Designing an antibody against ribosomal protein bS20

The target is bS20, a protein of the small subunit of the bacterial ribosome. The site is mostly helical and rich in arginine and lysine, with a short stretch of loop. The binder is an antibody Fv. Structures and outcomes alike are computed, with changes in binding judged by a predicted score and never measured at the bench.

Target sequence: MANTFSALKRARQAKTRTMFNQRRKSRLRHAIRKLRRLLESKDIEGAKALLPQTFSIIDRAAKWGIIKKNTAARYKSRLTHRLNALSSKAA

Starting design: VH: QVQLVQSGAEVKKPGASVKVSCKASGYTFTDYEMHWVRQAPGQRLEWMGDIFPEPGLTGYNQKFKGRVTITRDTSASTAYMELSSLRSEDTAVYYCARFGPGAFDSWGQGTLVTVSS VL: DIVMTQSPLSLPVTPGEPASISCRSRQSLLDDIDENLLAWYLQKPGQSPQLLIYKASNRASGVPDRFSGSGSGTDFTLKISRVEAEDVGVYYCFQSQDDPFTFGGGTKLEIK

Predicted complex (target, then binder):
């Protein structure tokens, strides 16, 4: 048997949580796309400089449950691979 | 609430330039990419390019290379798109759009640019 | 450029009936972590486009649950379980997997 007041409170909390998660997801994608843009333009130094901040954003997203820990690890792994491949060609 | 308000309609002659503004409110301007998309009459939407407001990093559709310039004023929360060497084929509604989680989640009202002799 | 092909081009429907729109990309829309970067927009007559679906299957805020998206890789579908008069307009699929971002040619949904 559902308590009407408790059900209304839970619905409001779920709506608020959804809005925060959407904003957090958008910020995560923005950060990743910025780093990818630097990699695509072959700006090795810019990508290296941004990498720590981008990884921090990815790790926070995993801690907040916006993405799974496996997803965060794959983001970081694939971004690192692309940077290393680009650095090898430039050397 | 997110709002993108664009500058008014423009009528231009071939060979001229146009600069459309897009003022953002209701969110932190520097946290999201701003993109520009146009739509010629009866045709599909066409992506023109984008800007990361911090630090002003741009990307362009090669179709418009050399003719489009995207800029922003972070203190005014405003993005700009300038298209030069206008042709009649550039007659279109020009939209700014905020890029969210893999999609444009907010759009400006559109700016009609008419290019006629 | 990732070519996006929609079908049908025109979709006359009777109110209350279901509708289905297909979108095919020439290249996979899966990103580095296997998320499909495919969205659906509705452009109602005289209006800016509005987001319906992002990442293939997620409804945007405020979009009725009669709209659903499915598919993966290169084949995607937008379904409307019961078409209403307010659903009239042109539907576009859109990819953000690779630059330049590209839209499908559109599907005009009409009440017959």
């Amino acid at each position: 048997m559902a308590n009407t007041f408790s059900a209304l409170k839970r619905a409001r909390q779920a709506k608020t949580r959804t809005m925060f998660n959407q904003r957090r997801k958008s910020r995560l994608r923005h950060a990743i796309r910025k780093l990818r843009r630097l990699l695509e333009s072959k700006d090795i130094e810019g990508a290296k400089a941004l990498l720590p901040q981008t990884f921090s954003i990815i790790d926070r997203a995993a801690k907040w449950g916006i993405i799974k820990k496996n997803t965060a690890a794959r983001y970081k792994s694939r971004l690192t691979h692309r940077l290393n491949a680009l650095s090898s060609k430039a050397a | 609430q997110v709002q993108l308000v664009q500058s008014g309609a423009e009528v231009k002659k071939p060979g001229a330039s146009v600069k459309v503004s897009c003022k953002a409110s209701g969110y932190t301007f520097t946290d999201y990419e701003m993109h520009w998309v146009r739509q010629a009459p009866g045709q599909r939407l066409e992506w023109m390019g984008d800007i990361f407001p911090e630090p002003g990093l741009t990307g362009y559709n090669q179709k418009f290379k050399g003719r489009v310039t995207i800029t922003r004023d972070t203190s005014a929360s405003t993005a700009y798109m300038e298209l030069s060497s206008l042709r009649s084929e550039d007659t279109a509604v020009y939209y700014c759009a905020r890029f969210g989680p893999g999609a444009f989640d907010s759009w400006g009202q559109g700016t009609l640019v008419t290019v006629s002799s | 450029d990732i070519v996006m092909t929609q079908s049908p081009l025109s979709l006359p429907v009777t109110p209350g009936e279901p509708a289905s729109i297909s979108c095919r990309s020439r290249q996979s829309l899966l990103d580095d972590i296997d998320e499909n970067l495919l969205a659906w927009y509705l452009q109602k007559p005289g209006q800016s486009p509005q987001l319906l679906i992002y990442k293939a299957s997620n409804r945007a805020s405020g979009v009725p649950d009669r709209f659903s998206g499915s598919g993966s890789g290169t084949d995607f579908t937008l379904k409307i379980s019961r078409v209403e008069a307010e659903d009239v307009g042109v539907y576009y699929c859109f990819q953000s997997q690779d630059d330049p971002f590209t839209f499908g040619g559109g599907t005009k949904l009409e009440i017959k």

Numbering is sequential along each chain, not by an antibody scheme. Binder residues are marked heavy-chain or light-chain, and unmarked residues are the target's. Each mutant is made from, and compared with, the best design so far, called the parent.

1. What happens when heavy-chain Phe52 goes to Leu, light-chain Asp32 to Thr and light-chain Leu37 to Trp? The phenylalanine, in CDR-H2, rests on His30, Arg33, Lys34 and Arg37. In CDR-L1, the aspartate forms a salt bridge with Arg36 and the leucine grazes Arg29. Result: The mutant ranks far lower, and no reliable pose emerges. Losing a ring, losing a charge and adding bulk could each be responsible.

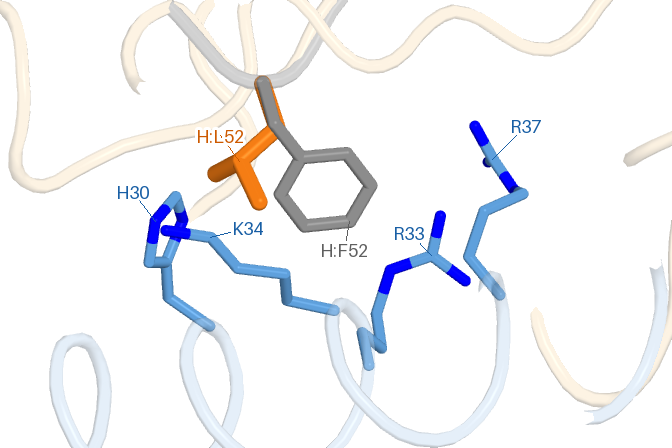
Heavy-chain Phe52 to Leu, laid onto the parent's pose near His30, Arg33, Lys34 and Arg37, with the old side chain gray, the new one orange and target residues blue. Each close-up shows one of several predicted models, with close polar atoms joined by dashes; only those that persist from model to model count as bonds in the text.

2. How do heavy-chain Asp31 to Ser and heavy-chain Gly100 to Tyr fare? The CDR-H1 aspartate pairs with Arg27 and makes a backbone hydrogen bond to His30, while the CDR-H3 glycine skims Ser26 and Arg29. Result: The mutant is superior by the score and becomes the parent. The serine only brushes His30, but the tyrosine lies against Ser26. Covering more helix may outweigh the lost salt bridge, though the edits cannot be credited separately.

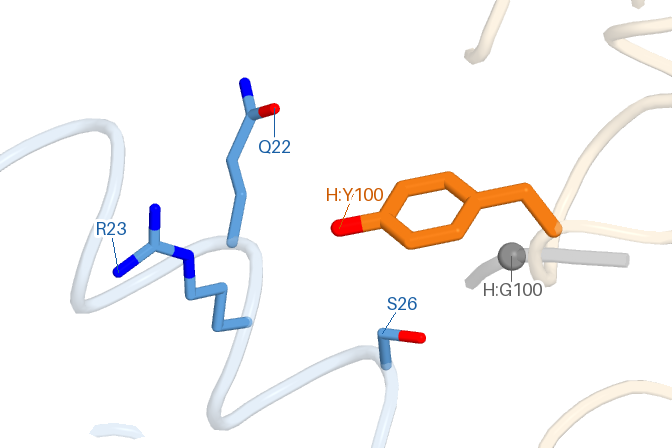
Heavy-chain Gly100 to Tyr beside Gln22, Arg23 and Ser26.

3. What about heavy-chain Phe52 to Ile with heavy-chain Glu54 to Arg? The ring covers His30, Arg33 and Lys34, and the glutamate has a backbone hydrogen bond to Lys34. Result: This pair ranks far lower. The isoleucine keeps only Lys34, which the new arginine hardly reaches. Reduced packing and a positive charge facing a basic helix are both plausible costs.

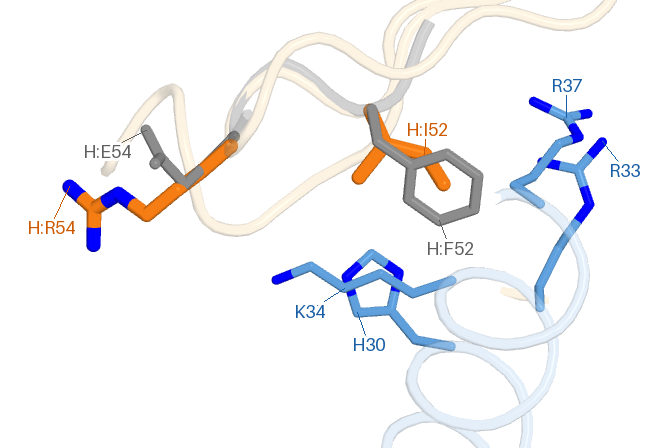
Heavy-chain Phe52 to Ile and Glu54 to Arg, with target His30, Arg33, Lys34 and Arg37.

4. What does heavy-chain Tyr100 to Phe do? The tyrosine sits against Ser26, and the edit removes only its hydroxyl. Result: The ranking is essentially unchanged, and the parent stays. Phenylalanine makes the same contact, suggesting that the ring does the work.

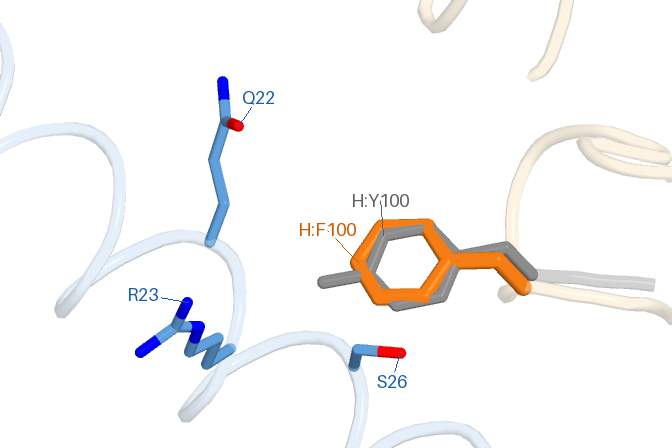
Heavy-chain Tyr100 to Phe near Gln22, Arg23 and Ser26.

5. Where do light-chain Ile33 to Thr and light-chain Asp99 to Ala lead? The CDR-L1 isoleucine touches Lys25, Arg29 and Ile67, and the CDR-L3 aspartate pairs with Arg33 and Arg37. Result: By the score, the mutant is inferior. The threonine holds Lys25 through packing and a backbone hydrogen bond, but the alanine finds no lasting contact, and light-chain Asp32 loses Arg36. The missing salt bridges are a likely cost.

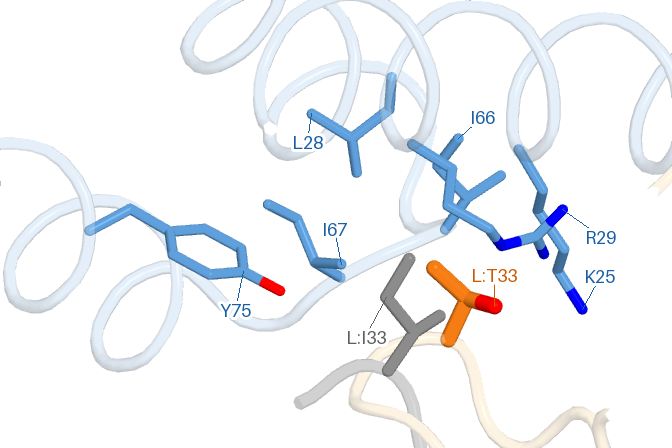
Light-chain Ile33 to Thr among Lys25, Arg29, Ile66 and Ile67.

6. What follows from heavy-chain Tyr32 to Phe, Asp50 to Pro and Glu54 to Asp? The tyrosine grazes His30, the CDR-H2 aspartate bridges Arg33 and Arg37, and the glutamate makes its backbone bond to Lys34. Result: The mutant falls far lower in rank, with no dependable pose. Proline is the chief suspect, since it removes a paired charge and constrains the backbone, but it is not tested alone.

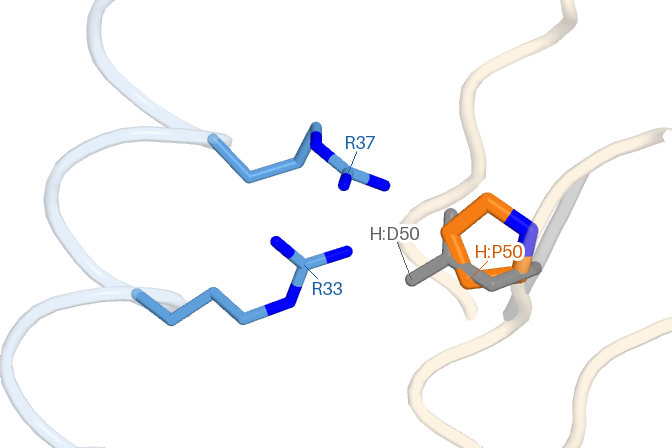
Heavy-chain Asp50 to Pro, laid onto the parent's pose beside Arg33 and Arg37.

7. How does the design respond to heavy-chain Leu57 to Tyr and light-chain Asp32 to Leu? The CDR-H2 leucine contacts Arg37 and Leu38, while the aspartate pairs with Arg36 and leans on Tyr75. Result: It ranks lower. The new tyrosine meets Lys34 and Leu38, and the new leucine nestles among Leu28, Ile32, Ile67 and Tyr75. Light-chain Asp98 takes over Arg36, but heavy-chain Thr58 loses its bond to Arg37. The added hydrophobic contact apparently fails to offset the rearrangement.

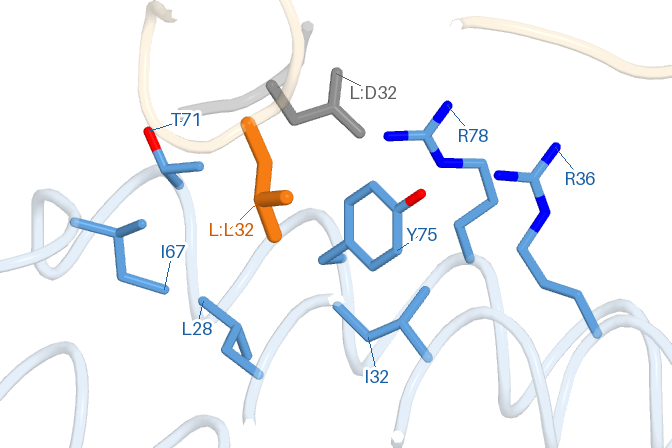
Light-chain Asp32 to Leu, with target Leu28, Ile32, Arg36, Ile67 and Tyr75.

8. What comes of heavy-chain Phe52 to Met with light-chain Ile33 to Asp? The phenylalanine lies over His30, Arg33 and Lys34, and the isoleucine against Lys25, Arg29 and Ile67. Result: The mutant is inferior by the score, and it docks differently. The methionine meets Arg27, His30 and Ala31, while the aspartate pairs with Lys25. A flexible side chain may locate the helix less well than a ring, though either edit could cause the shift.

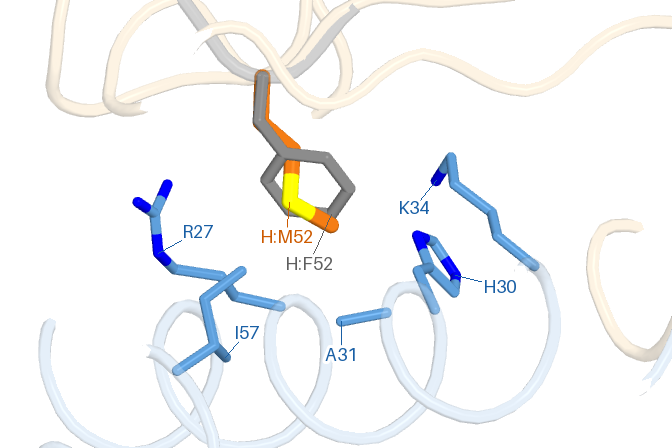
Heavy-chain Phe52 to Met, with the old binder laid onto the new pose near Arg27, His30, Ala31 and Lys34.

9. What is the effect of heavy-chain Tyr100 to Glu, light-chain Asp32 to Pro and light-chain Ile33 to Val? The tyrosine touches Ser26, the aspartate Arg36 and Tyr75, and the isoleucine Lys25, Arg29 and Ile67. Result: Together they rank lower. The glutamate hydrogen-bonds to Ser26, the proline keeps only Tyr75, and the valine keeps Lys25 and Ile67. Giving up both a ring and a salt bridge probably costs more than the new bond returns.

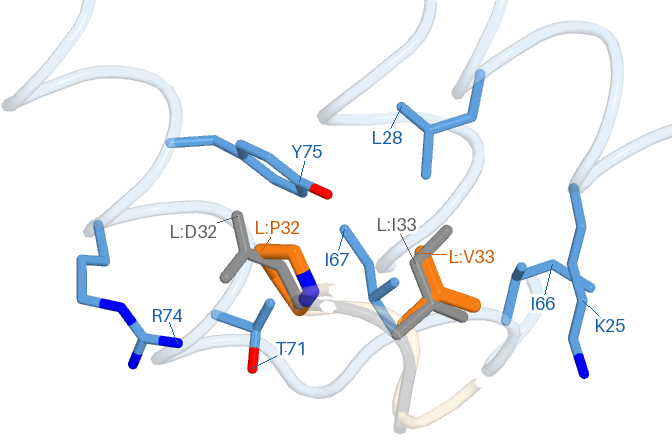
Light-chain Ile33 to Val and Asp32 to Pro near Lys25, Ile67, Arg74 and Tyr75.

10. How do heavy-chain Asp50 to Glu, Phe99 to Tyr and Pro101 to Asp compare? The aspartate bridges Arg33 and Arg37. In CDR-H3, the phenylalanine has no consistent contact and the proline just reaches Ser26. Result: The mutant ranks higher and is the new parent. The glutamate keeps both bridges and the tyrosine settles on Arg29. The new aspartate touches Gln22, makes a backbone hydrogen bond to Ser26 and pairs with Arg29. Fuller engagement of CDR-H3 is the likely gain.

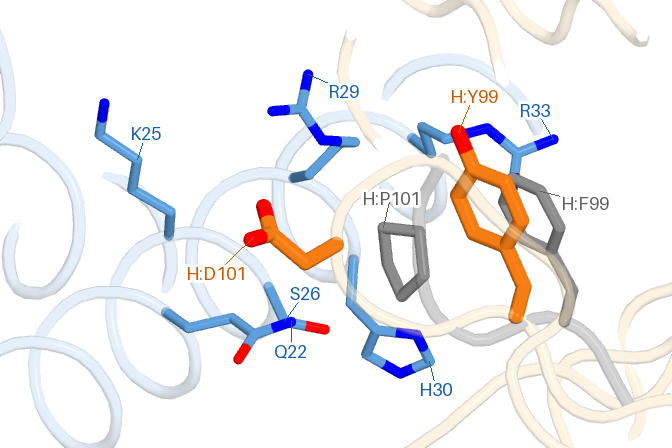
Heavy-chain Pro101 to Asp and Phe99 to Tyr, with target Gln22, Ser26, Arg29 and Arg33.

11. What does heavy-chain Tyr100 to Phe do in this parent? The tyrosine now spans Gln22, Arg23 and Ser26. Result: The two are about level by the score, so tyrosine stays. Phenylalanine covers the same residues, and the hydroxyl again seems dispensable.

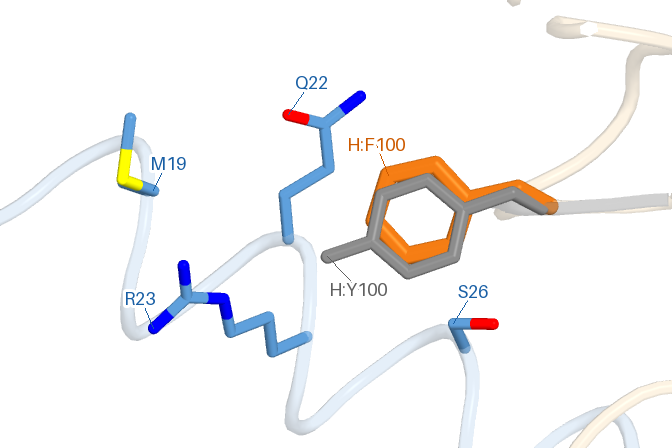
Heavy-chain Tyr100 to Phe beside Met19, Gln22, Arg23 and Ser26.

12. What about heavy-chain Glu50 to Asp with heavy-chain Asp101 to Gly? The glutamate pairs with Arg33 and Arg37, and the aspartate engages Gln22, Ser26 and Arg29. Result: The rank barely moves, and the parent is kept. The shorter acid holds both arginines, and glycine retains only the backbone bond to Ser26. The gain in mutant 10 may therefore owe more to heavy-chain Tyr99, or to removing the proline, than to the added charge.

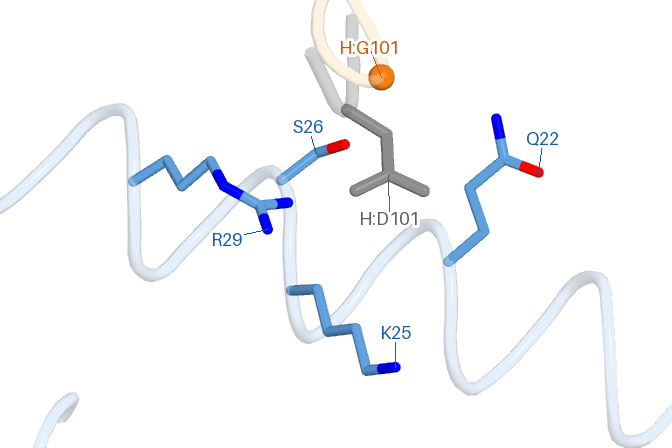
Heavy-chain Asp101 to Gly near Gln22, Lys25, Ser26 and Arg29.

13. How does light-chain Glu35 to Leu fare? This CDR-L1 glutamate forms salt bridges with Lys25 and Arg29. Result: The single edit is inferior by the score. Leucine makes no stable contact, and light-chain Tyr54 also lets go of Gln22. A hydrocarbon side chain cannot balance two positive charges, which probably explains the drop.

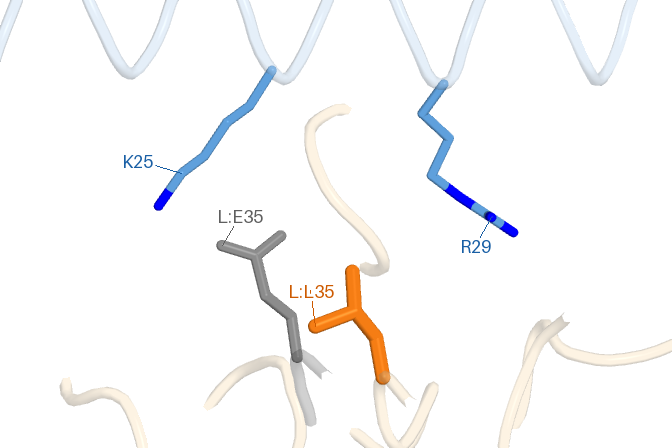
Light-chain Glu35 to Leu, with target Lys25 and Arg29.

14. What happens with light-chain Ile33 to Asp alone? In this parent, the isoleucine rests on Ile67 and Tyr75. Result: The mutant is superior by the score and takes over as parent. The aspartate pairs with Lys25 while touching Ile67 and Thr71. Light-chain Asp32 gains a bridge to Arg78, and light-chain Lys55 no longer sits close to the like charges of Lys25 and Arg29. Better charge matching is the likely reason. Mutant 8 may have suffered instead from its methionine or its different parent.

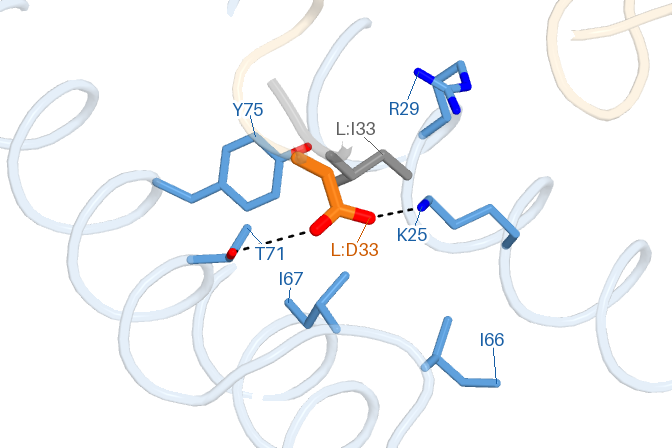
Light-chain Ile33 to Asp among Lys25, Arg29, Ile67, Thr71 and Tyr75.

15. Where do heavy-chain Pro55 to Ile and heavy-chain Tyr100 to Phe lead? The CDR-H2 proline has no regular contact. The tyrosine covers Gln22, Arg23 and Ser26 and hydrogen-bonds to the Arg23 backbone. Result: The mutant roughly ties with the parent, which stays. The isoleucine reaches Lys34, heavy-chain Glu54 trades its backbone bond to Lys34 for a salt bridge, and phenylalanine preserves the ring's packing. These exchanges seem to bring no net gain.

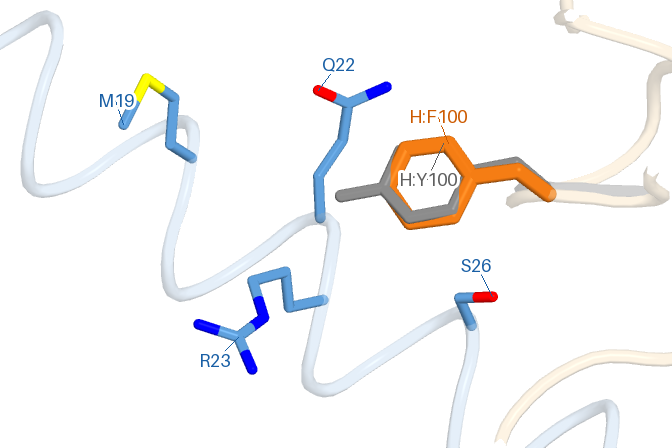
Heavy-chain Tyr100 to Phe against Met19, Gln22, Arg23 and Ser26.

16. What follows from heavy-chain Tyr32 to Ile, heavy-chain Tyr100 to Arg and light-chain Asp99 to Asn? The first tyrosine touches Ser26, and the second Gln22, Arg23 and Ser26. The aspartate pairs with Arg37 but lies near the like charge of Glu40. Result: The score puts this mutant far below the parent. All three new residues make only glancing contact, and heavy-chain Asp101 loses Gln22. Removing two rings while making the binder more positive probably suits this basic surface poorly.

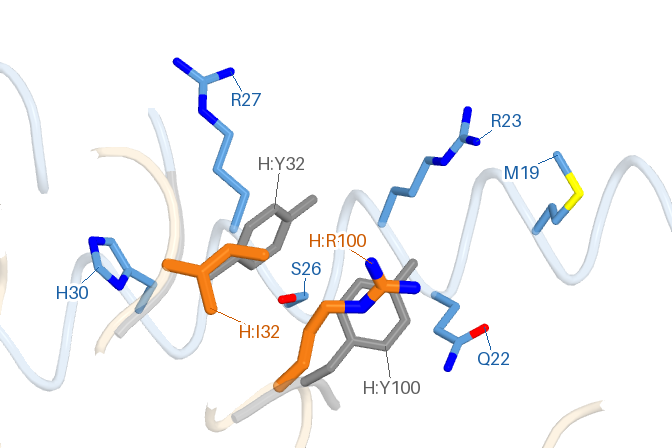
Heavy-chain Tyr100 to Arg and Tyr32 to Ile, with target Gln22, Arg23, Ser26 and His30.

17. What does heavy-chain Gly102 to Pro do? This CDR-H3 glycine only brushes Arg29. Result: The mutant ranks far lower. The proline skims Gln22, heavy-chain Tyr99 comes off Arg29, and heavy-chain Asp101 rearranges its contacts. Glycine probably permits a loop shape that the rigid proline cannot adopt.

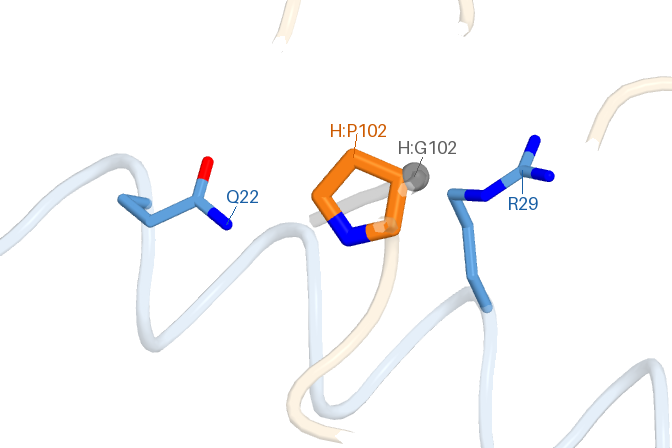
Heavy-chain Gly102 to Pro near Gln22 and Arg29.

The best design is mutant 14, which ranks far higher than the start and has a confidently predicted interface. It carries heavy-chain Ser31, Glu50, Tyr99, Tyr100 and Asp101, plus light-chain Asp33.

Final design: VH: QVQLVQSGAEVKKPGASVKVSCKASGYTFTSYEMHWVRQAPGQRLEWMGEIFPEPGLTGYNQKFKGRVTITRDTSASTAYMELSSLRSEDTAVYYCARYYDGAFDSWGQGTLVTVSS VL: DIVMTQSPLSLPVTPGEPASISCRSRQSLLDDDDENLLAWYLQKPGQSPQLLIYKASNRASGVPDRFSGSGSGTDFTLKISRVEAEDVGVYYCFQSQDDPFTFGGGTKLEIK

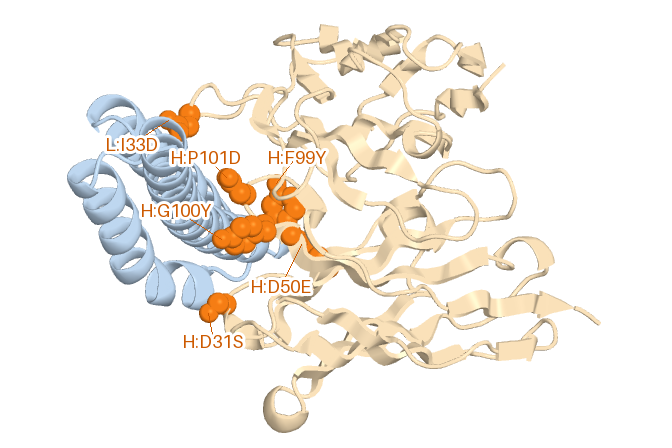
The whole final complex, with the target pale blue, the binder pale orange and side chains that differ from the start as orange spheres.

What does this target want from a binder? The predictions favor acids facing its basic side chains. The clearest cases, each tested alone, are light-chain Asp33 at Lys25 and light-chain Glu35 at Lys25 and Arg29. Evidence from combined edits supports light-chain Asp32 at Arg36 and Arg78, light-chain Asp99 at Arg37, and either acid at heavy-chain 50 for Arg33 and Arg37.

They also favor rings lying along the helix: heavy-chain Phe52 over His30, Arg33, Lys34 and Arg37, heavy-chain Tyr99 on Arg29, and tyrosine or phenylalanine at heavy-chain 100 over Gln22, Arg23 and Ser26. Heavy-chain 101 appears to accept aspartate or glycine, while heavy-chain 102 is best left as glycine. The predictions weigh against proline there, and against trading the light chain's paired acids for neutral residues. With less certainty, they also discourage new arginines and non-aromatic replacements at heavy-chain 52 and 100.